Client: The target is a bactofilin family protein from Snodgrassella, possibly a single domain of it: MIITSEWLEANNFGHDYINEFNRRFPSGEADALKVLKKWEELGYFAFAMWLLDELPSKMEPLVIEEYKGGDIYYPGDVHIKKECMLTGNIIVNGTLSVDGKLIVKGRRFILGNVNSKIVVITNDGNISGGVEADNIAIDDSGSIHGDVRTRELTIYADGYILGDVYAEKTNISAFGGIFGKVEVVKSSDNK

My starting minibinder is: MSFEERKRAIEMVEEALDIAEELGLNMEESNDLLIELMREYGFDPDEDGEYIQLVLHQAMKKRR

The two are predicted to dock like this:
Amino acid sequence: MIITSEWLEANNFGHDYINEFNRRFPSGEADALKVLKKWEELGYFAFAMWLLDELPSKMEPLVIEEYKGGDIYYPGDVHIKKECMLTGNIIVNGTLSVDGKLIVKGRRFILGNVNSKIVVITNDGNISGGVEADNIAIDDSGSIHGDVRTRELTIYADGYILGDVYAEKTNISAFGGIFGKVEVVKSSDNK
Amino acid sequence: MSFEERKRAIEMVEEALDIAEELGLNMEESNDLLIELMREYGFDPDEDGEYIQLVLHQAMKKRR
């Protein structure tokens, strides 16, 4: 997937973005993964997020046997085959699937949708997309911005969800909240 | 970030974008402004910087 200055102009990336791209890639073109890696190296997270939002197609799913830490910027689905505690941010154009437990804490965030068995969000952690899991716990200013489908949802302290919630069971702290619609569903309806 | 901190971050970012547009600030000037506003709004550039970049991204996306 090749990024060009002309493509960036056509998709309204703005003058500063295009100038920085041309400085870093003087030929006026580069592979999308090389561009994402450059933005990651420079700490230009907003540039990486913009590029991932606008890419016209997903790359093949990235399969990771075990999360080794750090950031992941990927234009497609990511599948981590073991439990995962974030030590960096994950930004995907698609879905992050984690086999087992996913822990998001310490101001770490995921931009993208999440599919897991158990999701724990605490200490200012955030998932900015939708979440589907068997069990979700949100604590200590953790949050989900998208819609939630789960068997059991527990919100402790001031945890919150902005989207709609479809769950078999909920237990919501008086200091936390769900800002969307809450529907109680049967387990056969949670696909 | 708590819900109230998120609201404060959104307010800060919107102010930064408004000022940058009004004054025609370039990228470096806009970044310097954002850092100054973070201090005024009670955010730490080192600890909160990546989260503020997420909020900034969402705000800019809405303005497109």

Consultant: All structures and effects on binding here are computed estimates, untested by experiment.

Client: What does K61Y do to the binder?

Consultant: K61, on the binder's third helix, lies against the target's D53 and forms a salt bridge with it. The variant ranks far lower and has no reliable bound arrangement. Tyrosine removes the positive charge and adds a bulky ring beside an acidic patch, either of which could be responsible. The starting sequence remains the working design.

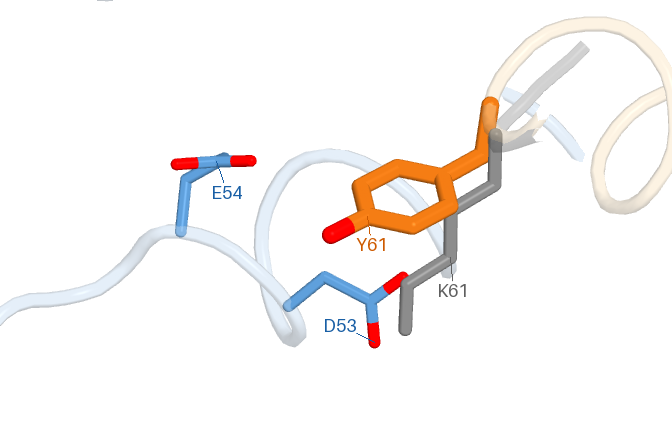
K61Y laid onto the earlier design's pose near target D53 and E54, with the old side chain gray, the new one orange and target residues blue. Here and below, any dashes link polar atoms that lie close in one sampled model; a bond that most other predictions lack is treated as absent in the text.

Client: And Q58E, on the same helix?

Consultant: Q58 only grazes the target's L111 here. The ranking is essentially unchanged. Glutamate brushes target S128 and H145 instead, so one marginal contact seems to replace another. The swap is not kept.

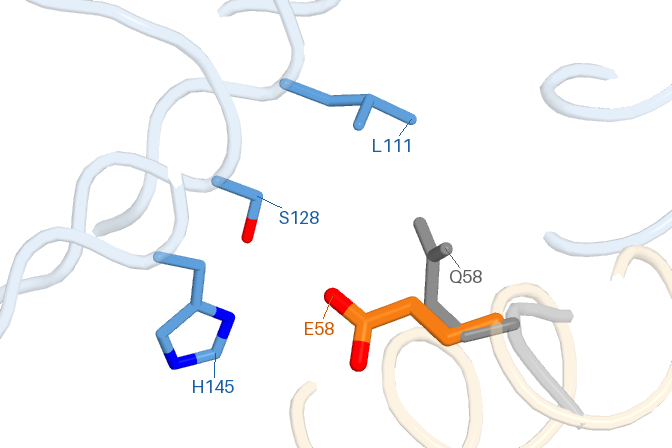
Q58E with target L111, S128 and H145.

Client: What about F3V, in the first helix?

Consultant: The binder's F3 rests on a hydrophobic patch formed by target Y160, L162 and F179. Predicted affinity stays about level. Valine loses L162 but still reaches both aromatic residues, which suggests a smaller nonpolar side chain can serve. The working design keeps F3.

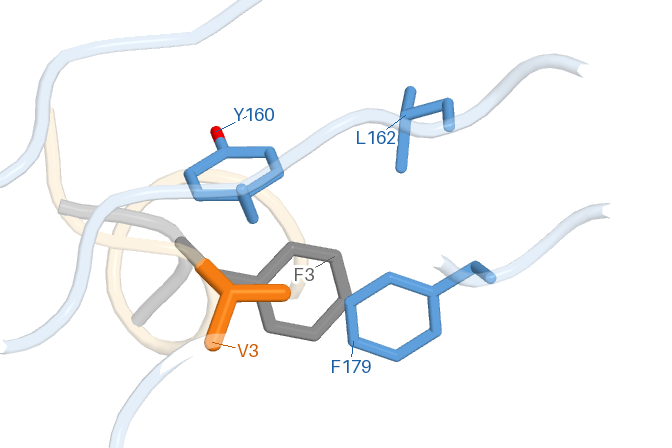
F3V with target Y160, L162 and F179.

Client: Suppose R6L and L54M go in together?

Consultant: Binder R6 hydrogen-bonds to target H145 and packs against it and L162, while binder L54 sits on target F109 and L111. This variant is predicted to bind much worse. Its placement is too uncertain to read contacts from, and the blame cannot be divided between the swaps. Both are dropped.

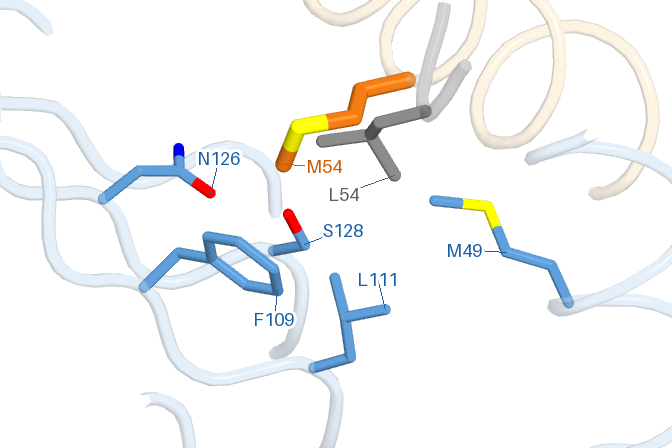
L54M with target M49, F109, L111, N126 and S128.

Client: How about E47Y with E50D?

Consultant: Both are in the binder's third helix. E47 scarcely reaches target R107, whereas E50 packs on target F45, hydrogen-bonds to N89 and forms a salt bridge with R108. The modelled interface improves, and this becomes the working design.

Y47 lies against R107 and hydrogen-bonds to target D124. The shorter D50 retains only the N89 bond, and the binder's M1 gains a backbone hydrogen bond with target S141. An aromatic ring is a good partner for arginine, so Y47 may outweigh the lost salt bridge, but neither swap is seen alone.

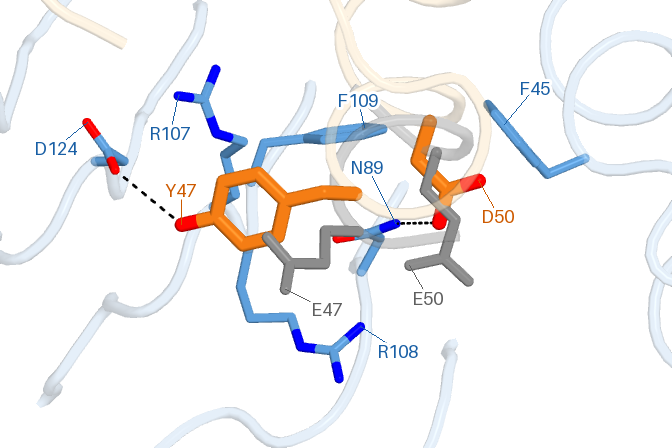
E47Y and E50D with target F45, N89, R107, R108, F109 and D124.

Client: What happens with S2K?

Consultant: S2, in the binder's opening loop, lightly touches target D124, S141, D158 and Y160. The swap is expected to hurt, so it is left out. Lysine skims the same residues and forms no salt bridge with either aspartate. The contacts do not explain the decline.

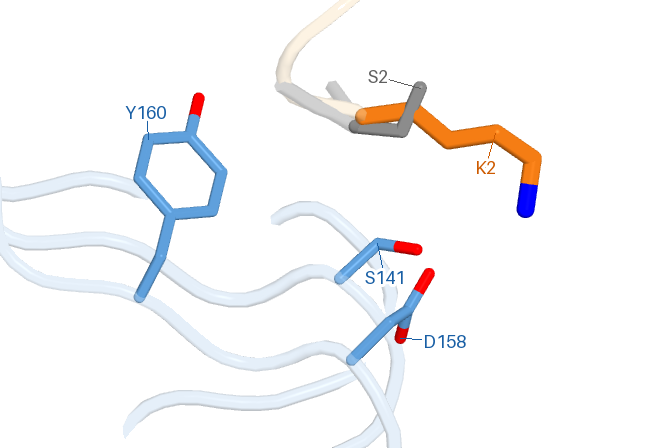
S2K with target S141, D158 and Y160.

Client: And H57Q?

Consultant: The binder's H57, in the third helix, packs against target M49 and W50 and hydrogen-bonds to D53. The variant ranks lower, and histidine stays. Glutamine holds only M49. Elsewhere, binder M60 leaves target W50, M27 leaves target F47, and M1 loses its bond to target S141. The position probably needs to cover the tryptophan and engage the aspartate, and glutamine does neither.

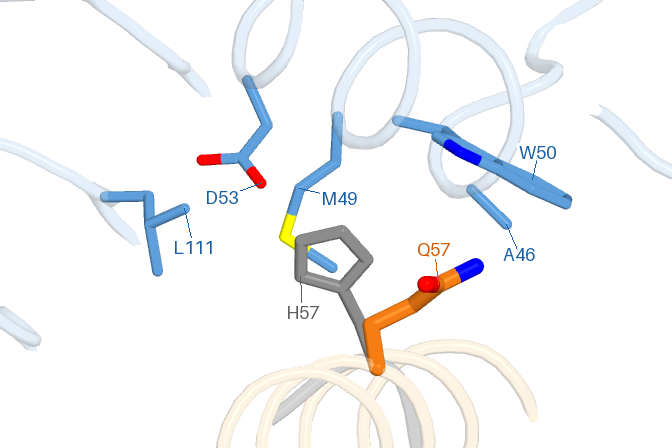
H57Q with target A46, M49, W50, D53 and L111.

Client: What does R6F do?

Consultant: In the working design, R6 on the first helix packs against target H145, Y160 and L162. Predicted affinity is higher with phenylalanine, and the swap is carried forward. F6 rests on H145 and L162, where a neutral ring plausibly fits better than a charged group.

The second helix also changes its contacts. Binder M27 moves from target D16 and F47 to G14, and binder E28 packs on target H15 and hydrogen-bonds to its backbone. M1 loses the S141 bond. The benefit may therefore be partly indirect.

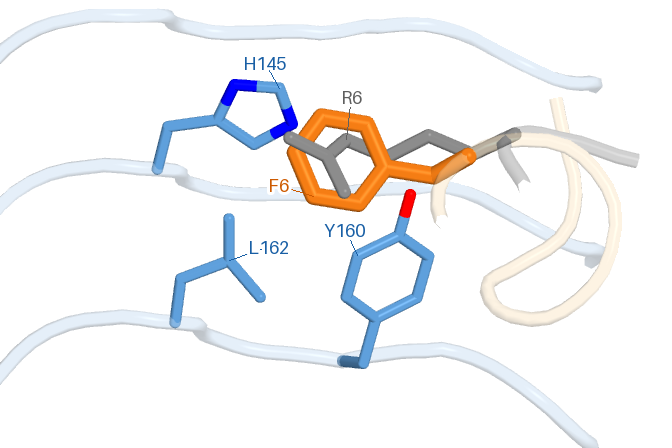
R6F with target H145, Y160 and L162.

Client: How does Q58N fare?

Consultant: By now the binder's Q58 hydrogen-bonds to target S128 and H145. The modelled interface deteriorates, so Q58 is retained. Asparagine makes no lasting contact, and binder M27 and E28 lose their hold on target G14 and H15. It has the same amide on a chain one carbon shorter, so reach is the likely problem.

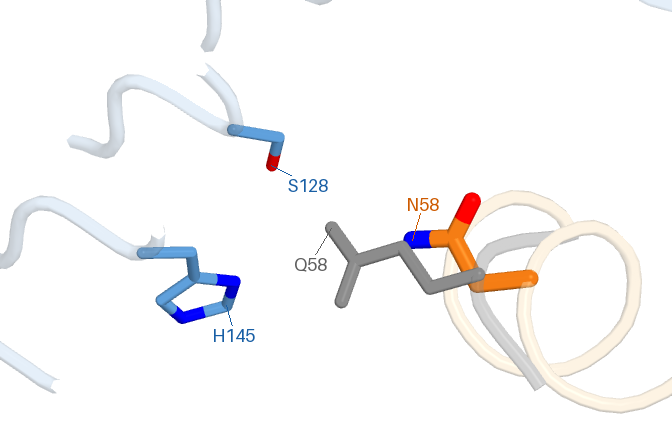
Q58N with target S128 and H145.

Client: What about F3I together with E28Q?

Consultant: Binder F3 covers target Y160, L162 and F179. Binder E28 packs on target G14 and H15 and hydrogen-bonds to the backbone of H15 and D16, despite lying near D16's negative charge. The pair is predicted to bind worse and is set aside.

I3 keeps Y160 and F179, while Q28 has no stable partner. Other contacts shuffle, with binder Q53 and L54 leaving target A46 and F45, for example, and binder Y51 reaching target N126. Since valine is tolerated at position 3 in the starting design, E28Q is the likelier cause, though it is not isolated.

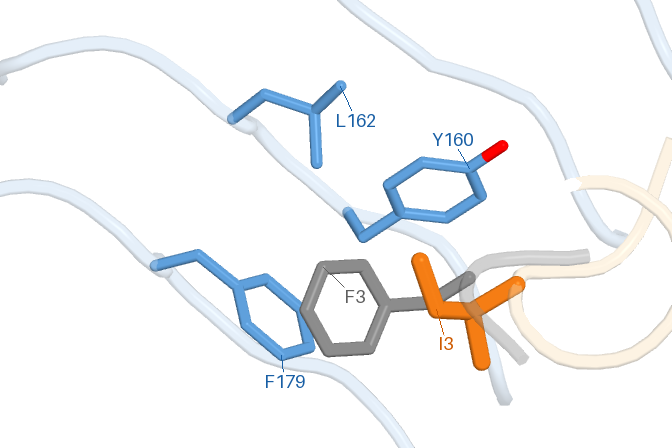
F3I with target Y160, L162 and F179.

Client: And E28H with L56H?

Consultant: E28 has that same grip on target residues 14 to 16, and L56, in the binder's third helix, just brushes target W50. Predicted affinity is lower, and neither swap is adopted. H28 only grazes D16, and H56 has no consistent contact. Binder H57 loses W50, although M27 gains it and Y51 reaches target N126. A carboxylate accepts backbone hydrogen bonds well, which could explain why both variants replacing E28 suffer, but each includes another swap.

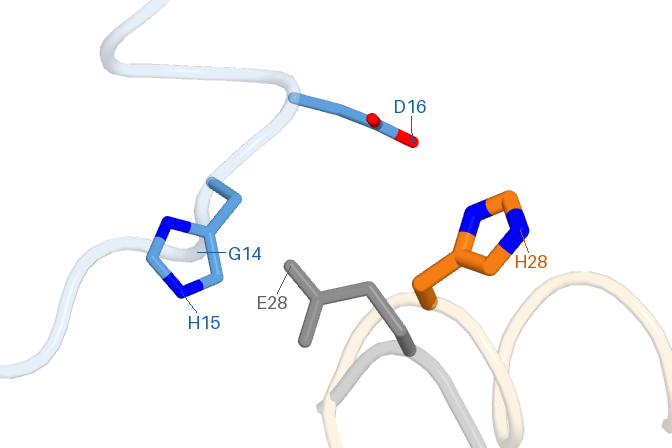
E28H with target G14, H15 and D16.

Client: What is the effect of Y51Q?

Consultant: Y51, on the binder's third helix, makes only glancing contact with target H145 and Y160. The variant ranks about the same. Q51 hydrogen-bonds to target R107, binder Q53 replaces L54 against target F45, and binder K61 settles on target D53. These changes appear to balance out, and the working design keeps tyrosine.

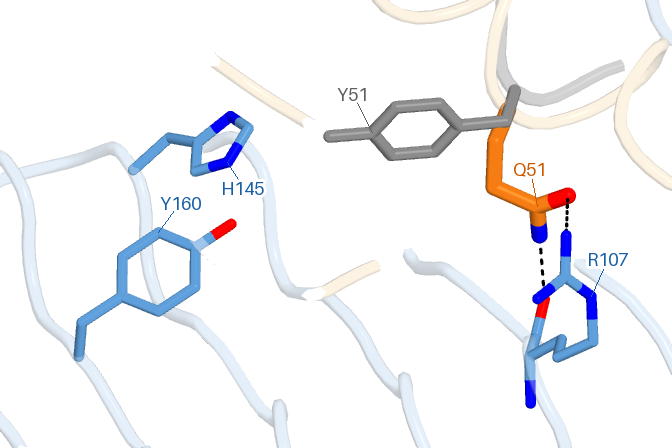
Y51Q with target R107, H145 and Y160.

Client: And Q58G?

Consultant: This replaces the glutamine bonded to target S128 and H145. The swap is expected to hurt badly and is discarded. No dependable pose emerges. Glycine cannot make those side-chain bonds and tends to destabilize helices, so both effects may contribute.

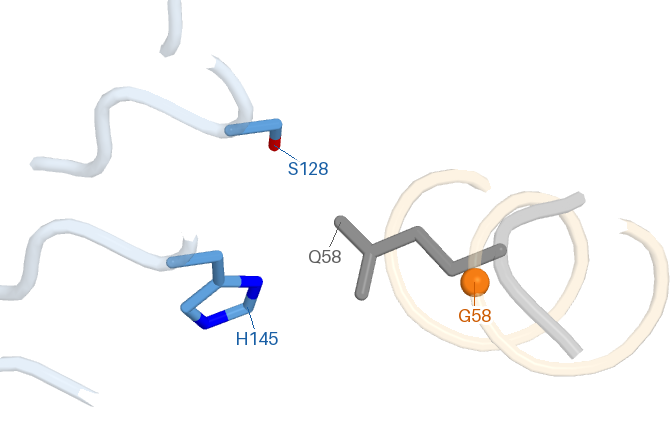
Q58G laid onto the earlier design's pose, with target S128 and H145.

Client: What if the binder takes L54R and Q58R?

Consultant: L54 currently packs on target F45 and F109, and Q58 bonds to target S128 and H145. The modelled interface deteriorates sharply, leaving the working design as it is. R54 keeps F109 and hydrogen-bonds to target N126 but loses F45. R58 finds no steady partner, and binder E28 loses its bond to the target's H15 backbone. Placing charge on a hydrophobic surface and losing the glutamine's bonds could both be costly, and their shares are unknown.

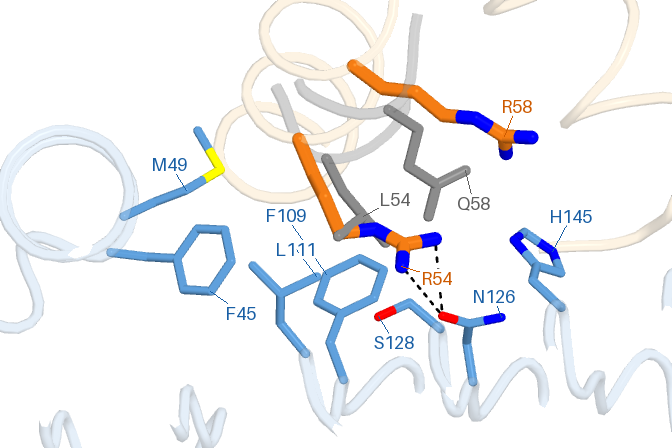
L54R and Q58R with target F45, M49, F109, L111, N126, S128 and H145.

Client: How about H57R?

Consultant: Binder H57 lies against target M49, W50 and D53, with a hydrogen bond to D53. This variant is predicted to bind better and becomes the working design. R57 keeps that packing, extends to target L111 and forms a salt bridge with D53. Its long chain and charged tip seem to supply both things glutamine lacks here.

Binder Y47 also gains a hydrogen bond to target R107, and L56 packs on W50. Meanwhile, M1 loses its bond to target Y160, and Q58 its bond to S128.

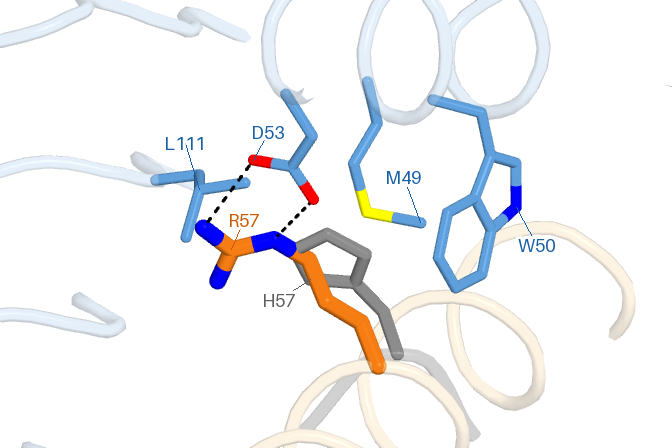
H57R with target M49, W50, D53 and L111.

Client: And F3R?

Consultant: Binder F3 still sits on target Y160, L162 and F179. Predicted affinity is far lower, so phenylalanine stays. The variant has no trustworthy bound position. Given that valine is tolerated, putting a charge on this hydrophobic patch is a likelier cause than losing the ring.

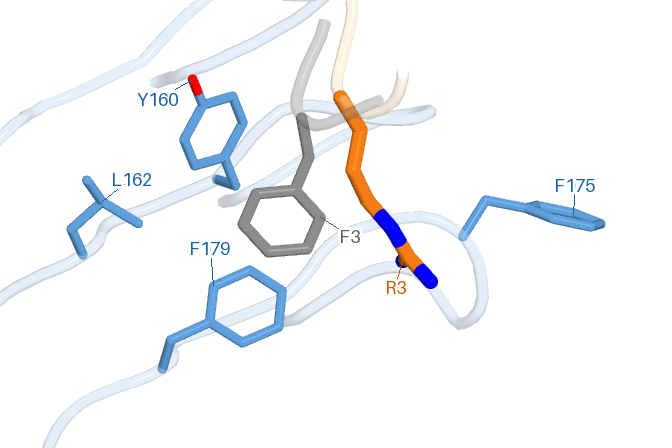
F3R laid onto the earlier design's pose, with target Y160, L162, F175 and F179.

Client: Which design is best overall?

Consultant: The one carrying R6F, E47Y, E50D and H57R. It ranks far higher than the start, and its interface is modelled with confidence. Its sequence is: MSFEEFKRAIEMVEEALDIAEELGLNMEESNDLLIELMREYGFDPDYDGDYIQLVLRQAMKKRR

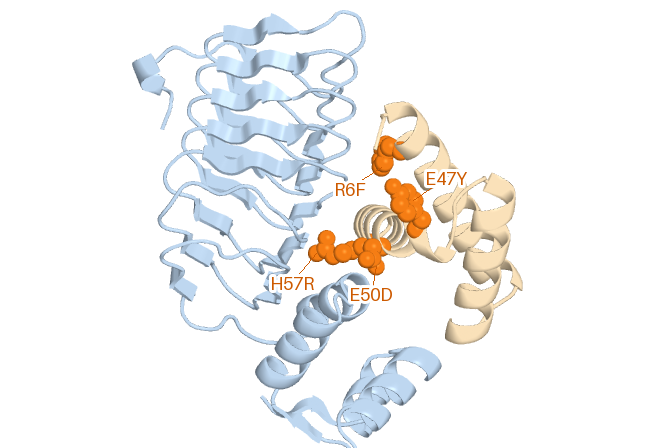
The whole final complex, with the target pale blue, the binder pale orange and side chains that differ from the start as orange spheres.

Client: So what does this target want from a binder?

Consultant: On the binder's first helix, the predictions favor nonpolar side chains: phenylalanine or valine at 3 for target Y160, L162 and F179, and phenylalanine at 6 for H145 and L162. On the second helix, they lean toward glutamate at 28, by the target's H15 backbone.

The third helix carries most of the interface. It does best with arginine at 57, spanning target M49, W50 and L111 and pairing with D53, and with glutamine at 58, reaching H145. Binder Y47 and D48 engage target R107, although Y47 is favored only as a pair with D50. Leucine at 54 covers target F109 and L111, but the variants replacing it all include another swap. Position 51 tolerates glutamine.

The predictions argue against arginine at 3, lysine at 2, glutamine at 57, and shortening or removing the side chain at 58. They also disfavor tyrosine at 61, at least in the starting design, where lysine pairs with target D53.